# Mutational analysis of a nanobody designed against a streptococcal DUF5067 protein

The target was a DUF5067 domain-containing protein from Streptococcus.

Target sequence: MKKMLLGGVLFISATTLVACSKSSDEETTTTSIEIIKESSSSKEETSHNLSFDESYTFTEADMHVTGYESTGLKMTIQKPVIDENIDLKEGYPEEEYSKFEGKKALVVTTIVENTSSDYIDLGGWTVLDSEGKTLDYTFTNVSTQPVDGLTSGQKATIVDVYLLSDDNPVTVSYENATWK

Starting nanobody (binder), numbered sequentially: QVQLVESGGGLVQAGGSLRLSCAVSGRTDRVNAVGWFRQAPGKEREFVATIEWIDGDTLYADSVKGRFTISRDTAKNMVFLQMNSLKIEDTALYYCAVLSRGLVYPPANEKGYLYWGQGTQVTVSS

This is the structural model for those sequences.
């Protein structure tokens, strides 16, 4: 189903729907900005840039941009840590060991809370290295079990391990919010 | 979110064959891999095989390698376990399970499998 590219440079006719569903997902000629942007709400911030350890609570305005029903989801992403004591090979047969060569364990800890009165479905994080490459994740002895969603008032701490090839900083995104 | 229903279990003589099916429904956009696990009486549940949903890559436990084949039909949201050359030691309750998050290397254990079926019994007699 799809995905949406925000104006990474491009802006699209924003008439409608960016795909508002339980789910999971990007222009302009300048002219459209000044006059056609009579839908004034579309001139507002459509993405959020945060520092690690900052909390962000998704809003209805975010839902109208992304199509994800995450209103009231409070998310805090802690600064990722390389942990050299994690055995990436644990739980894998030797035929899989080459997948971990040259990789380091990057531990990402996320605190989520559903501050709304509705069930909130959780999608997946996107972790990019300094070259913009999406990191793969795996399960280790420190990883928590997946959390698919939160009932009203529920809070969880989620520990994920990603495979990082270098020591450079990463960014972590969820929907239209990015931590770095 | 994801529901799984196993079928195809039964009684079979040693040396025989059996084919298990796993029907996957619900949020199937969340299916990253489907695994088969089994639990014999009095033992811990153990990994049997897994298949990555998009790429079709497979992984098998050493005890079943060469005898069992996992496959999937993404159009029908089905996963199959073809079990050949069955041994008495293969007697167990067989579960299918879904690994639901992101792109991951599926482990040869239960880590990350969030959704489970109720199981189907396989009994191998001499």
């Amino acid at each position: 189903m799809k995905k949406m590219l925000l104006g990474g440079v491009l802006f699209i006719s924003a008439t409608t729907l960016v795909a508002c569903s339980k789910s999971s997902d990007e222009e302009t000629t300048t002219t459209s900005i000044e006059i056609i942007k009579e839908s004034s709400s579309s001139k507002e911030e459509t993405s959020h840039n945060l520092s690690f350890d900052e909390s962000y609570t998704f809003t209805e305005a975010d839902m109208h941009v992304t199509g994800y029903e995450s209103t009231g989801l409070k998310m805090t992403i802690q600064k990722p840590v390389i942990d050299e004591n994690i055995d990436l090979k644990e739980g894998y047969p030797e035929e899989e060991y080459s997948k971990f060569e040259g990789k380091k364990a990057l531990v990402v800890t996320t605190i989520v809370e559903n501050t709304s009165s509705d069930y909130i479905d959780l999608g997946g994080w996107t972790v990019l290295d300094s070259e913009g490459k999406t990191l793969d994740y795996t399960f280790t002895n420190v990883s928590t079990q997946p959390v698919d969603g939160l009932t009203s008032g529920q809070k969880a701490t989620i520990v994920d391990v990603y495979l990082l090839s270098d020591d450079n900083p990463v960014t972590v995104s969820y929907e239209n919010a990015t931590w770095k | 979110q994801v529901q799984l229903v196993e079928s195809g279990g039964g009684l079979v003589q040693a040396g025989g064959s059996l084919r298990l099916s796993c029907a996957v429904s619900g949020r199937t956009d969340r299916v990253n891999a489907v695994g088969w696990f089994r639990q014999a009486p009095g033992k811990e549940r153990e990994f049997v095989a897994t298949i990555e949903w998009i790429d079709g890559d497979t992984l098998y436990a050493d005890s079943v390698k060469g005898r069992f084949t996992i496959s999937r039909d993404t159009a029908k949201n089905m996963v199959f376990l073809q079990m050949n050359s069955l041994k008495i030691e293969d007697t167990a309750l067989y579960y299918c399970a879904v690994l639901s998050r992101g792109l991951v290397y599926p482990p040869a254990n239960e880590k990350g499998y969030l959704y489970w079926g109720q199981g189907t019994q396989v009994t191998v007699s001499s």

All structures and binding effects reported here were predicted by computation, and none was measured.

(1) The binder mutations E52F in CDR2 and R101W in CDR3 together lowered predicted affinity sharply. E52 had made no consistent contact, whereas R101 had rested against target W125, Y137 and P146, hydrogen-bonded through its backbone to Y137 and formed a salt bridge with D160. The variant could not be placed reliably. Loss of the salt bridge was a plausible cause, although the two mutations were not separated.

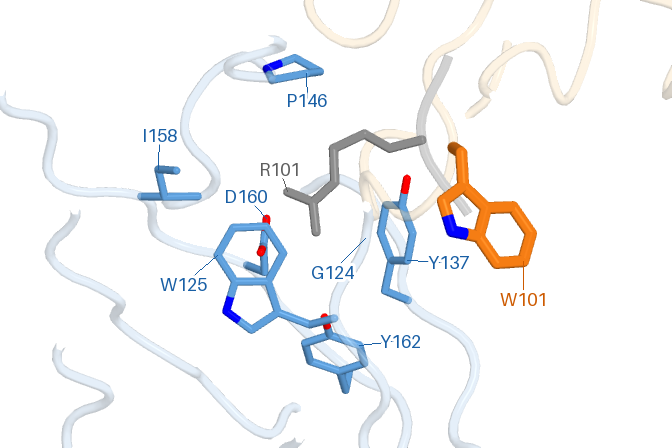
R101W near target W125, Y137, P146 and D160, with the old side chain in gray, the new one in orange and target residues in blue. Only one of the repeated predictions is pictured each time, with dashes for its possible hydrogen bonds; the text follows the consensus of the predictions, so the two can differ.

(2) L103Y with V104P, both in CDR3, ranked worse than the starting design. Binder L103 had made a backbone-to-backbone hydrogen bond with target Y137, and V104 had lain against the Y137–F139 loop. The variant's binding mode was uncertain. Proline lacks an amide hydrogen and restricts the backbone, which may have interfered with this pairing of chains.

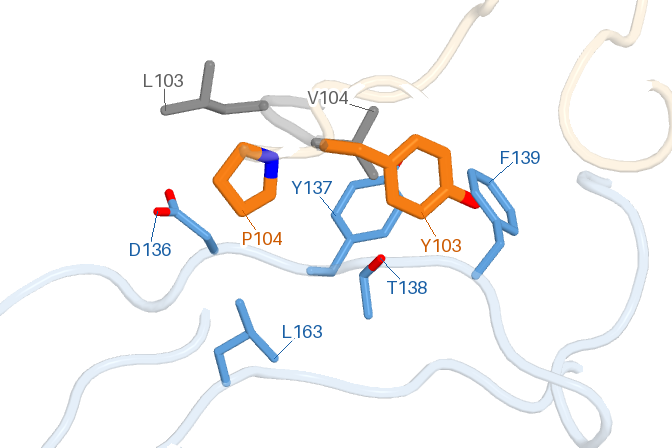
L103Y and V104P beside target D136, Y137, T138 and F139.

(3) P107G in CDR3 was predicted to weaken binding greatly. The proline had contacted target Y92, and no dependable pose emerged without it. Glycine removes both a nonpolar ring and a backbone constraint, so the loop may have lost a shape it needed.

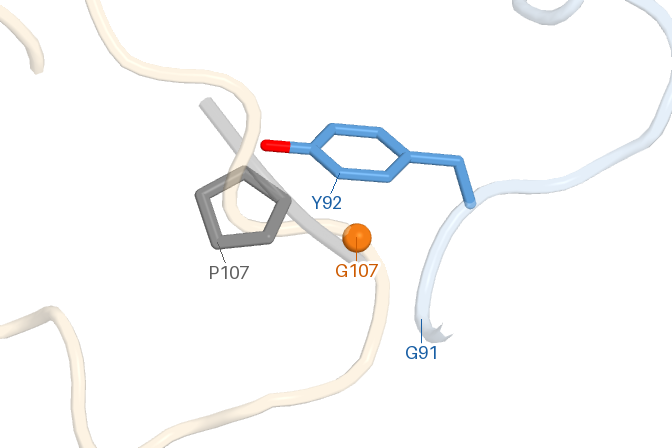
P107G next to target G91 and Y92.

(4) L59K in CDR2, combined with V104I in CDR3, came out far behind in the prediction. Binder L59 had sat against target P93 and E96, and V104 against Y137, T138 and F139. The modelled complex was unreliable, leaving no evidence that lysine could pair with E96. Either the new charge or the extra bulk at 104 could have been responsible.

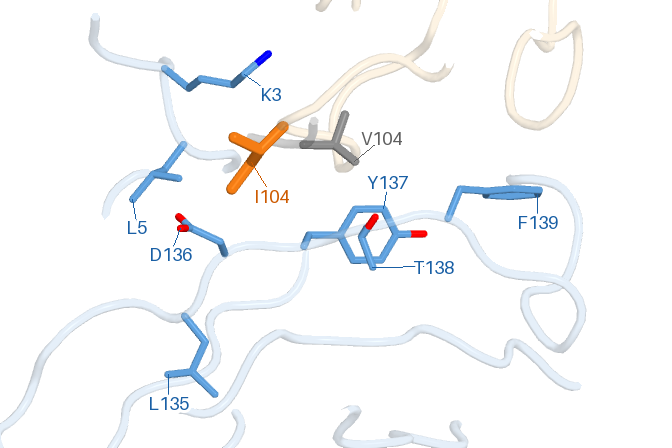
V104I among target residues that include D136, Y137, T138 and F139.

(5) L103Y alone was predicted to strengthen binding greatly and became the incumbent. Leucine had interacted through its backbone, but tyrosine made packing contacts with target Y137, T138 and F139, and the backbone pairing with Y137 passed to binder V104. Binder R30 gained packing against target D148, L114 moved from D148 to P146, and P107 left Y92. A broad ring probably suited this aromatic loop better than leucine did. The result also implicated V104P in the loss seen in variant 2.

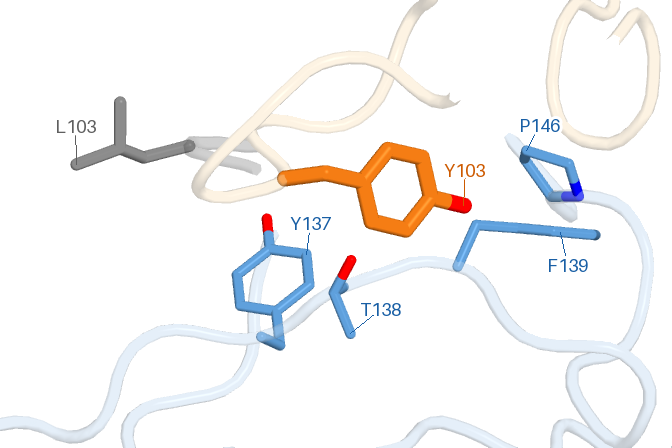
L103Y with target Y137, T138, F139 and P146.

(6) K111L in CDR3 produced a much poorer predicted binder than the incumbent. Leucine touched target F139, as lysine had. Elsewhere, binder Y105 gained contact with target F100, and L114 returned from P146 to D148. These modest changes did not explain the size of the loss.

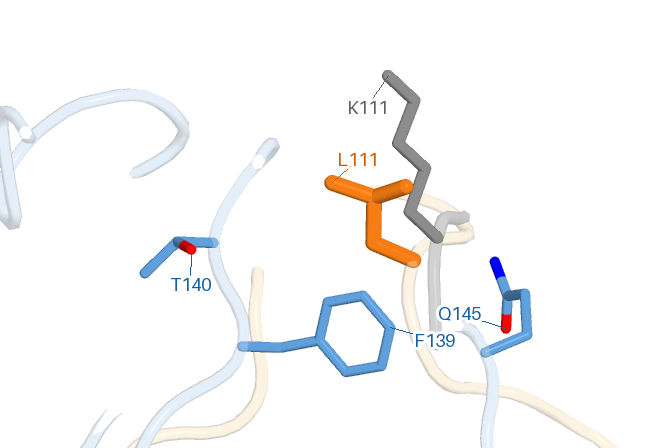
K111L near target F139, T140 and Q145.

(7) With Y103K in CDR3, predicted affinity was far lower. The tyrosine's packing along target Y137–F139 gave way to contact and a salt bridge with D136, plus a backbone hydrogen bond with Y137. The binder shifted, losing the hydrogen bonds from its G102 to target Y137 and from its S100 to D148. The new charge pair apparently could not replace the ring, consistent with leucine also being inferior here.

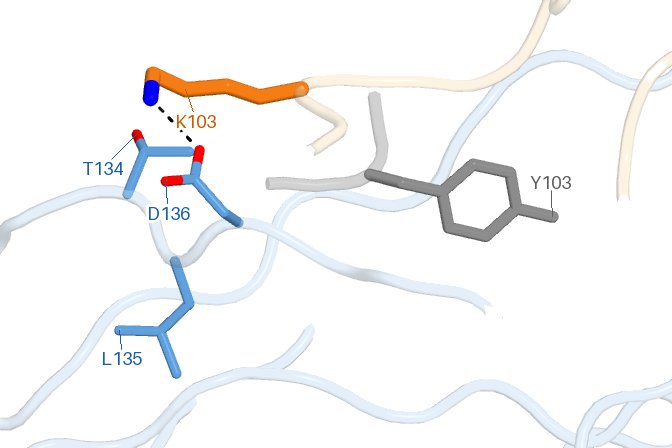
Y103K beside target T134, L135 and D136.

(8) L114D in CDR3 ranked far worse. Leucine had rested on target P146, whereas aspartate found no lasting partner. The pose moved, and binder R30 and S100 lost contacts with target D148. Aspartate offers little nonpolar surface to a proline ring and may also have been repelled by D148.

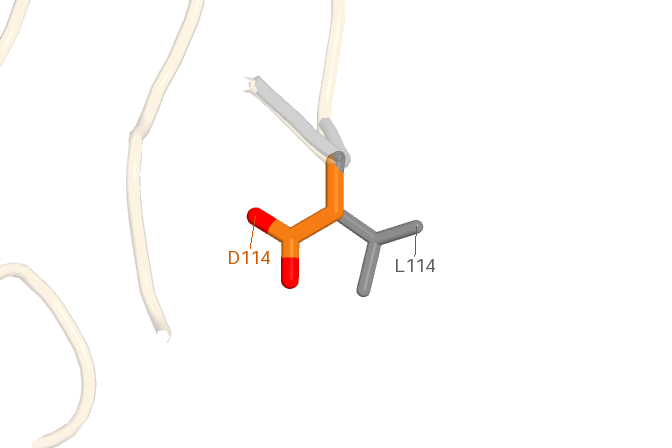
L114D, with no target residue near enough to be drawn.

(9) The CDR3 pair G102K and V104Y was predicted to weaken binding. Binder G102 had hydrogen-bonded to target Y137; lysine instead reached G123 and W125 and formed a salt bridge with D160. Y104 retained a backbone hydrogen bond to Y137 but not valine's contact with D136. In the shifted pose, binder R101 lost both its Y137 packing and its D160 salt bridge. Lysine thus seemed to displace an existing interaction, though the tyrosine may also have contributed.

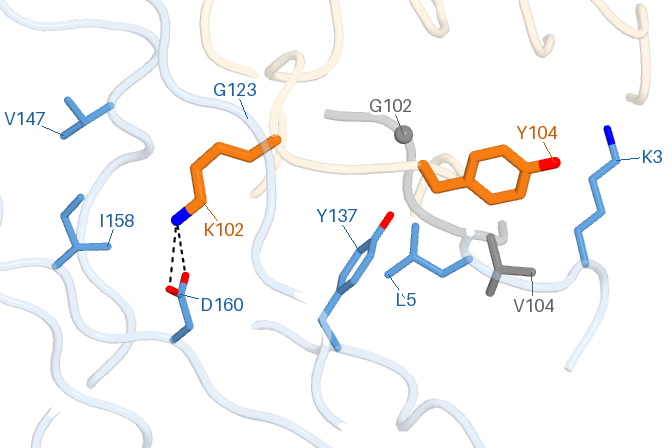
G102K and V104Y among target residues that include G123, Y137, I158 and D160.

(10) R101D in CDR3 came out far behind the incumbent in the prediction. Arginine had lain against target Y137 and P146 while pairing with D160, and the aspartate variant had no trustworthy pose. A short acidic side chain would be expected to lose that packing and repel D160. Together with variant 1, this suggested a need for both length and positive charge.

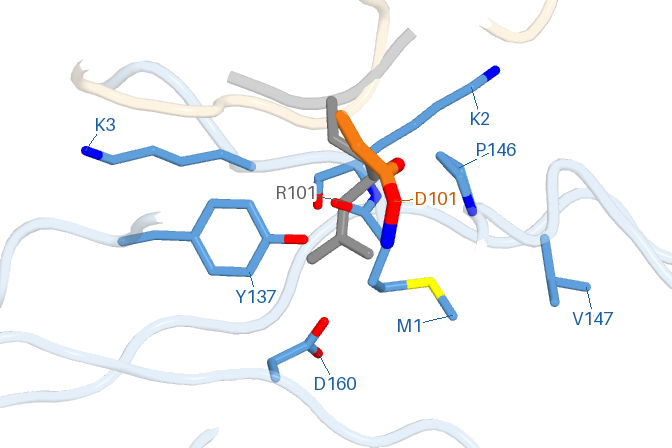
R101D near target Y137, P146, V147 and D160.

(11) Predicted affinity fell steeply with S100A and G112I, both in CDR3. Binder S100 had hydrogen-bonded to target D148, and the G112 backbone to Q145. The variant's placement was uncertain. Alanine removed a hydroxyl and isoleucine added branched bulk close to the target, but their effects could not be distinguished.

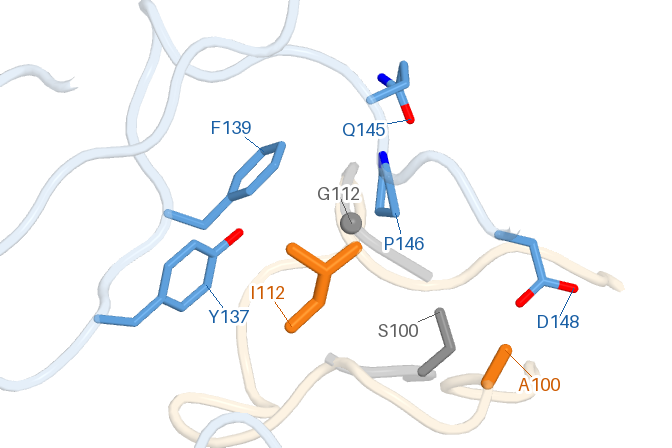
S100A and G112I with target Y137, F139, Q145, P146 and D148.

(12) L59I in CDR2 with G112E in CDR3 gave a much poorer predicted binder. Neither new residue engaged the target consistently, so the packing on target P93 and E96 and the hydrogen bond to Q145 were lost. The binder shifted, and its CDR1 salt bridges broke: R27 with target D121, and R30 with D121 and D148. New contacts from binder Q1 to D121 and from R27 to Y68 evidently did not compensate.

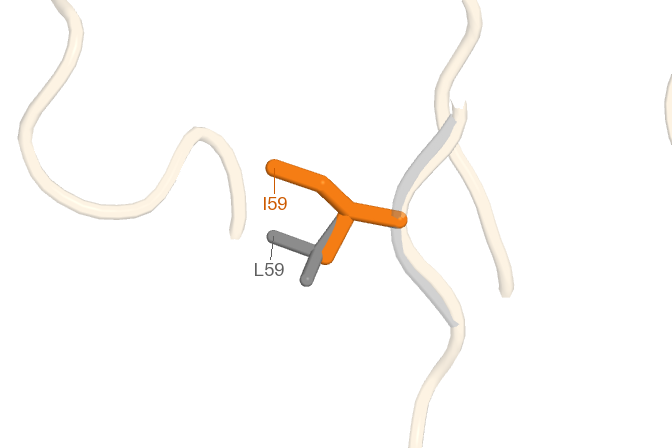
L59I, with no target residue within drawing range.

(13) R30Y in CDR1, together with N109Q in CDR3, ranked far worse. Binder R30 had formed salt bridges with target D121 and D148, whereas tyrosine contacted only G123. N109 had merely grazed target G91, and glutamine made no persistent contact. The pose shifted, and binder Y105 lost its hydrogen bond to target Y92. Removing a positive charge from between the aspartates was the likelier cause, although it was not tested alone.

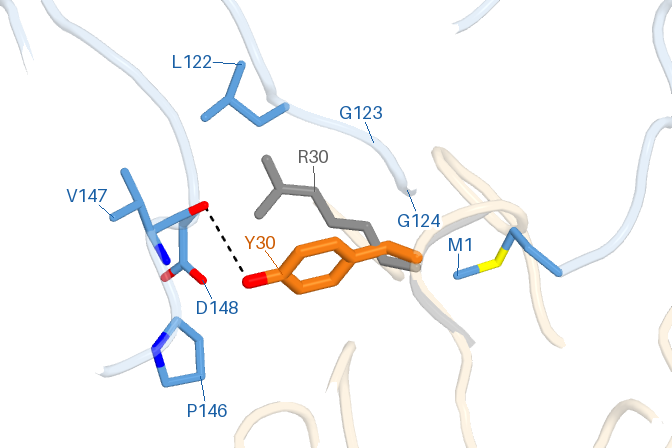
R30Y near target L122, G123, P146 and D148.

(14) S100P and Y105P, both in CDR3, came out ahead in the prediction, and this variant became the incumbent. Position 100 exchanged its hydrogen bond to target D148 for contact with P146, indicating that the serine hydroxyl was dispensable in this setting. P105 kept the tyrosine's backbone hydrogen bond to target Y92 and its packing against Y92 and K99, and added E96 and F100 on the helix. Binder L59 also reached target E95. The prolines may have stiffened CDR3 while supplying compact nonpolar surfaces, but neither could be credited individually.

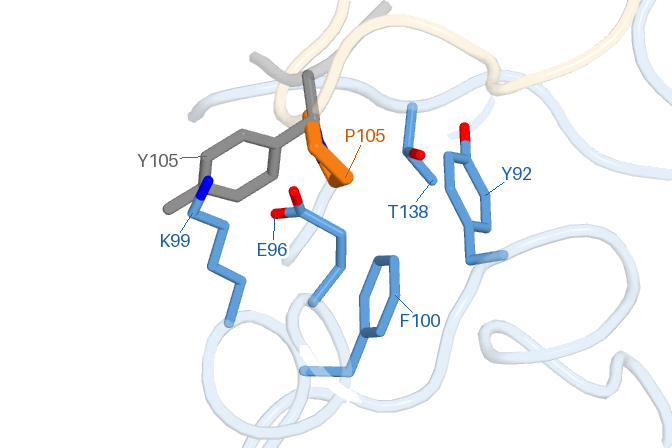
Y105P with target Y92, E96, K99, F100 and T138.

(15) K111L, applied to the new incumbent, was predicted to weaken binding greatly. This time the contact with target F139 disappeared, and the binder adopted a different pose. The losses in both backgrounds suggested that lysine's reach or polar tip mattered in a way that a hydrophobic side chain could not reproduce.

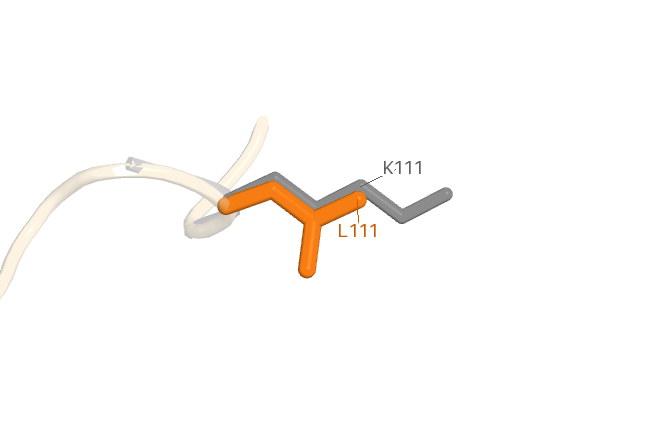
K111L, with no target residue close enough to appear.

(16) G112A in CDR3 was a better predicted binder and replaced the incumbent. Glycine's backbone hydrogen bond to target Q145 gave way to contact between alanine and F139. Binder N109 also met F139, Y103 reached P146, and K111 hydrogen-bonded to the backbone of target S143. The L59 contact with E95 and the P105 hydrogen bond to Y92 were lost. A methyl group probably fitted a small space beside F139. The isoleucine and glutamate of variants 11 and 12 may have been too large, though each had accompanied another mutation.

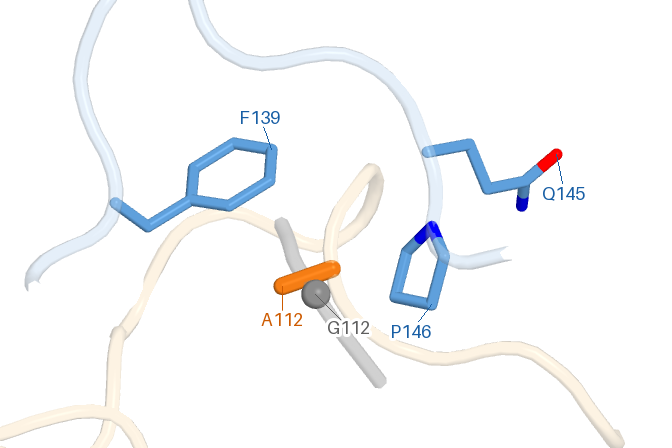
G112A beside target F139, Q145 and P146.

Variant 16 was the best design overall, carrying S100P, L103Y, Y105P and G112A. Its predicted affinity was far higher than that of the starting nanobody, and its interface was modelled with confidence.

Final sequence: QVQLVESGGGLVQAGGSLRLSCAVSGRTDRVNAVGWFRQAPGKEREFVATIEWIDGDTLYADSVKGRFTISRDTAKNMVFLQMNSLKIEDTALYYCAVLPRGYVPPPANEKAYLYWGQGTQVTVSS

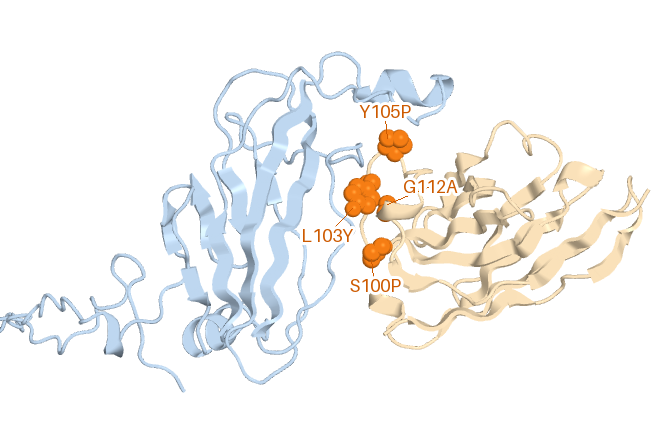
The final complex, with the target in pale blue, the binder in pale orange and the side chains that differ from the start as orange spheres.

The predictions favored a binder whose CDR3 covers target Y137–F139 and P146. The clearest gain came from an aromatic ring at binder position 103, supported by backbone hydrogen bonds from G102 and V104. Alanine suited position 112, beside target F139, and nonpolar L114 was preferred to aspartate near Q145–D148. Prolines at 100 and 105 were favored as a pair, facing target P146 and the Y92–F100 region respectively, and proline was preferred to glycine at 107. Around this core, the best models kept long basic side chains: binder R101 at target D160, R27 and R30 at D121, K65 at E95, and K111 along F139–Q145. They also retained binder L59 against target P93 and E96.

The predictions disfavored acidic residues at binder positions 101 and 114, leucine at 111, and trading the ring at 103 for a salt bridge. Paired mutations gave weaker grounds for avoiding replacements of R30, L59 and V104, and large side chains at 102 and 112.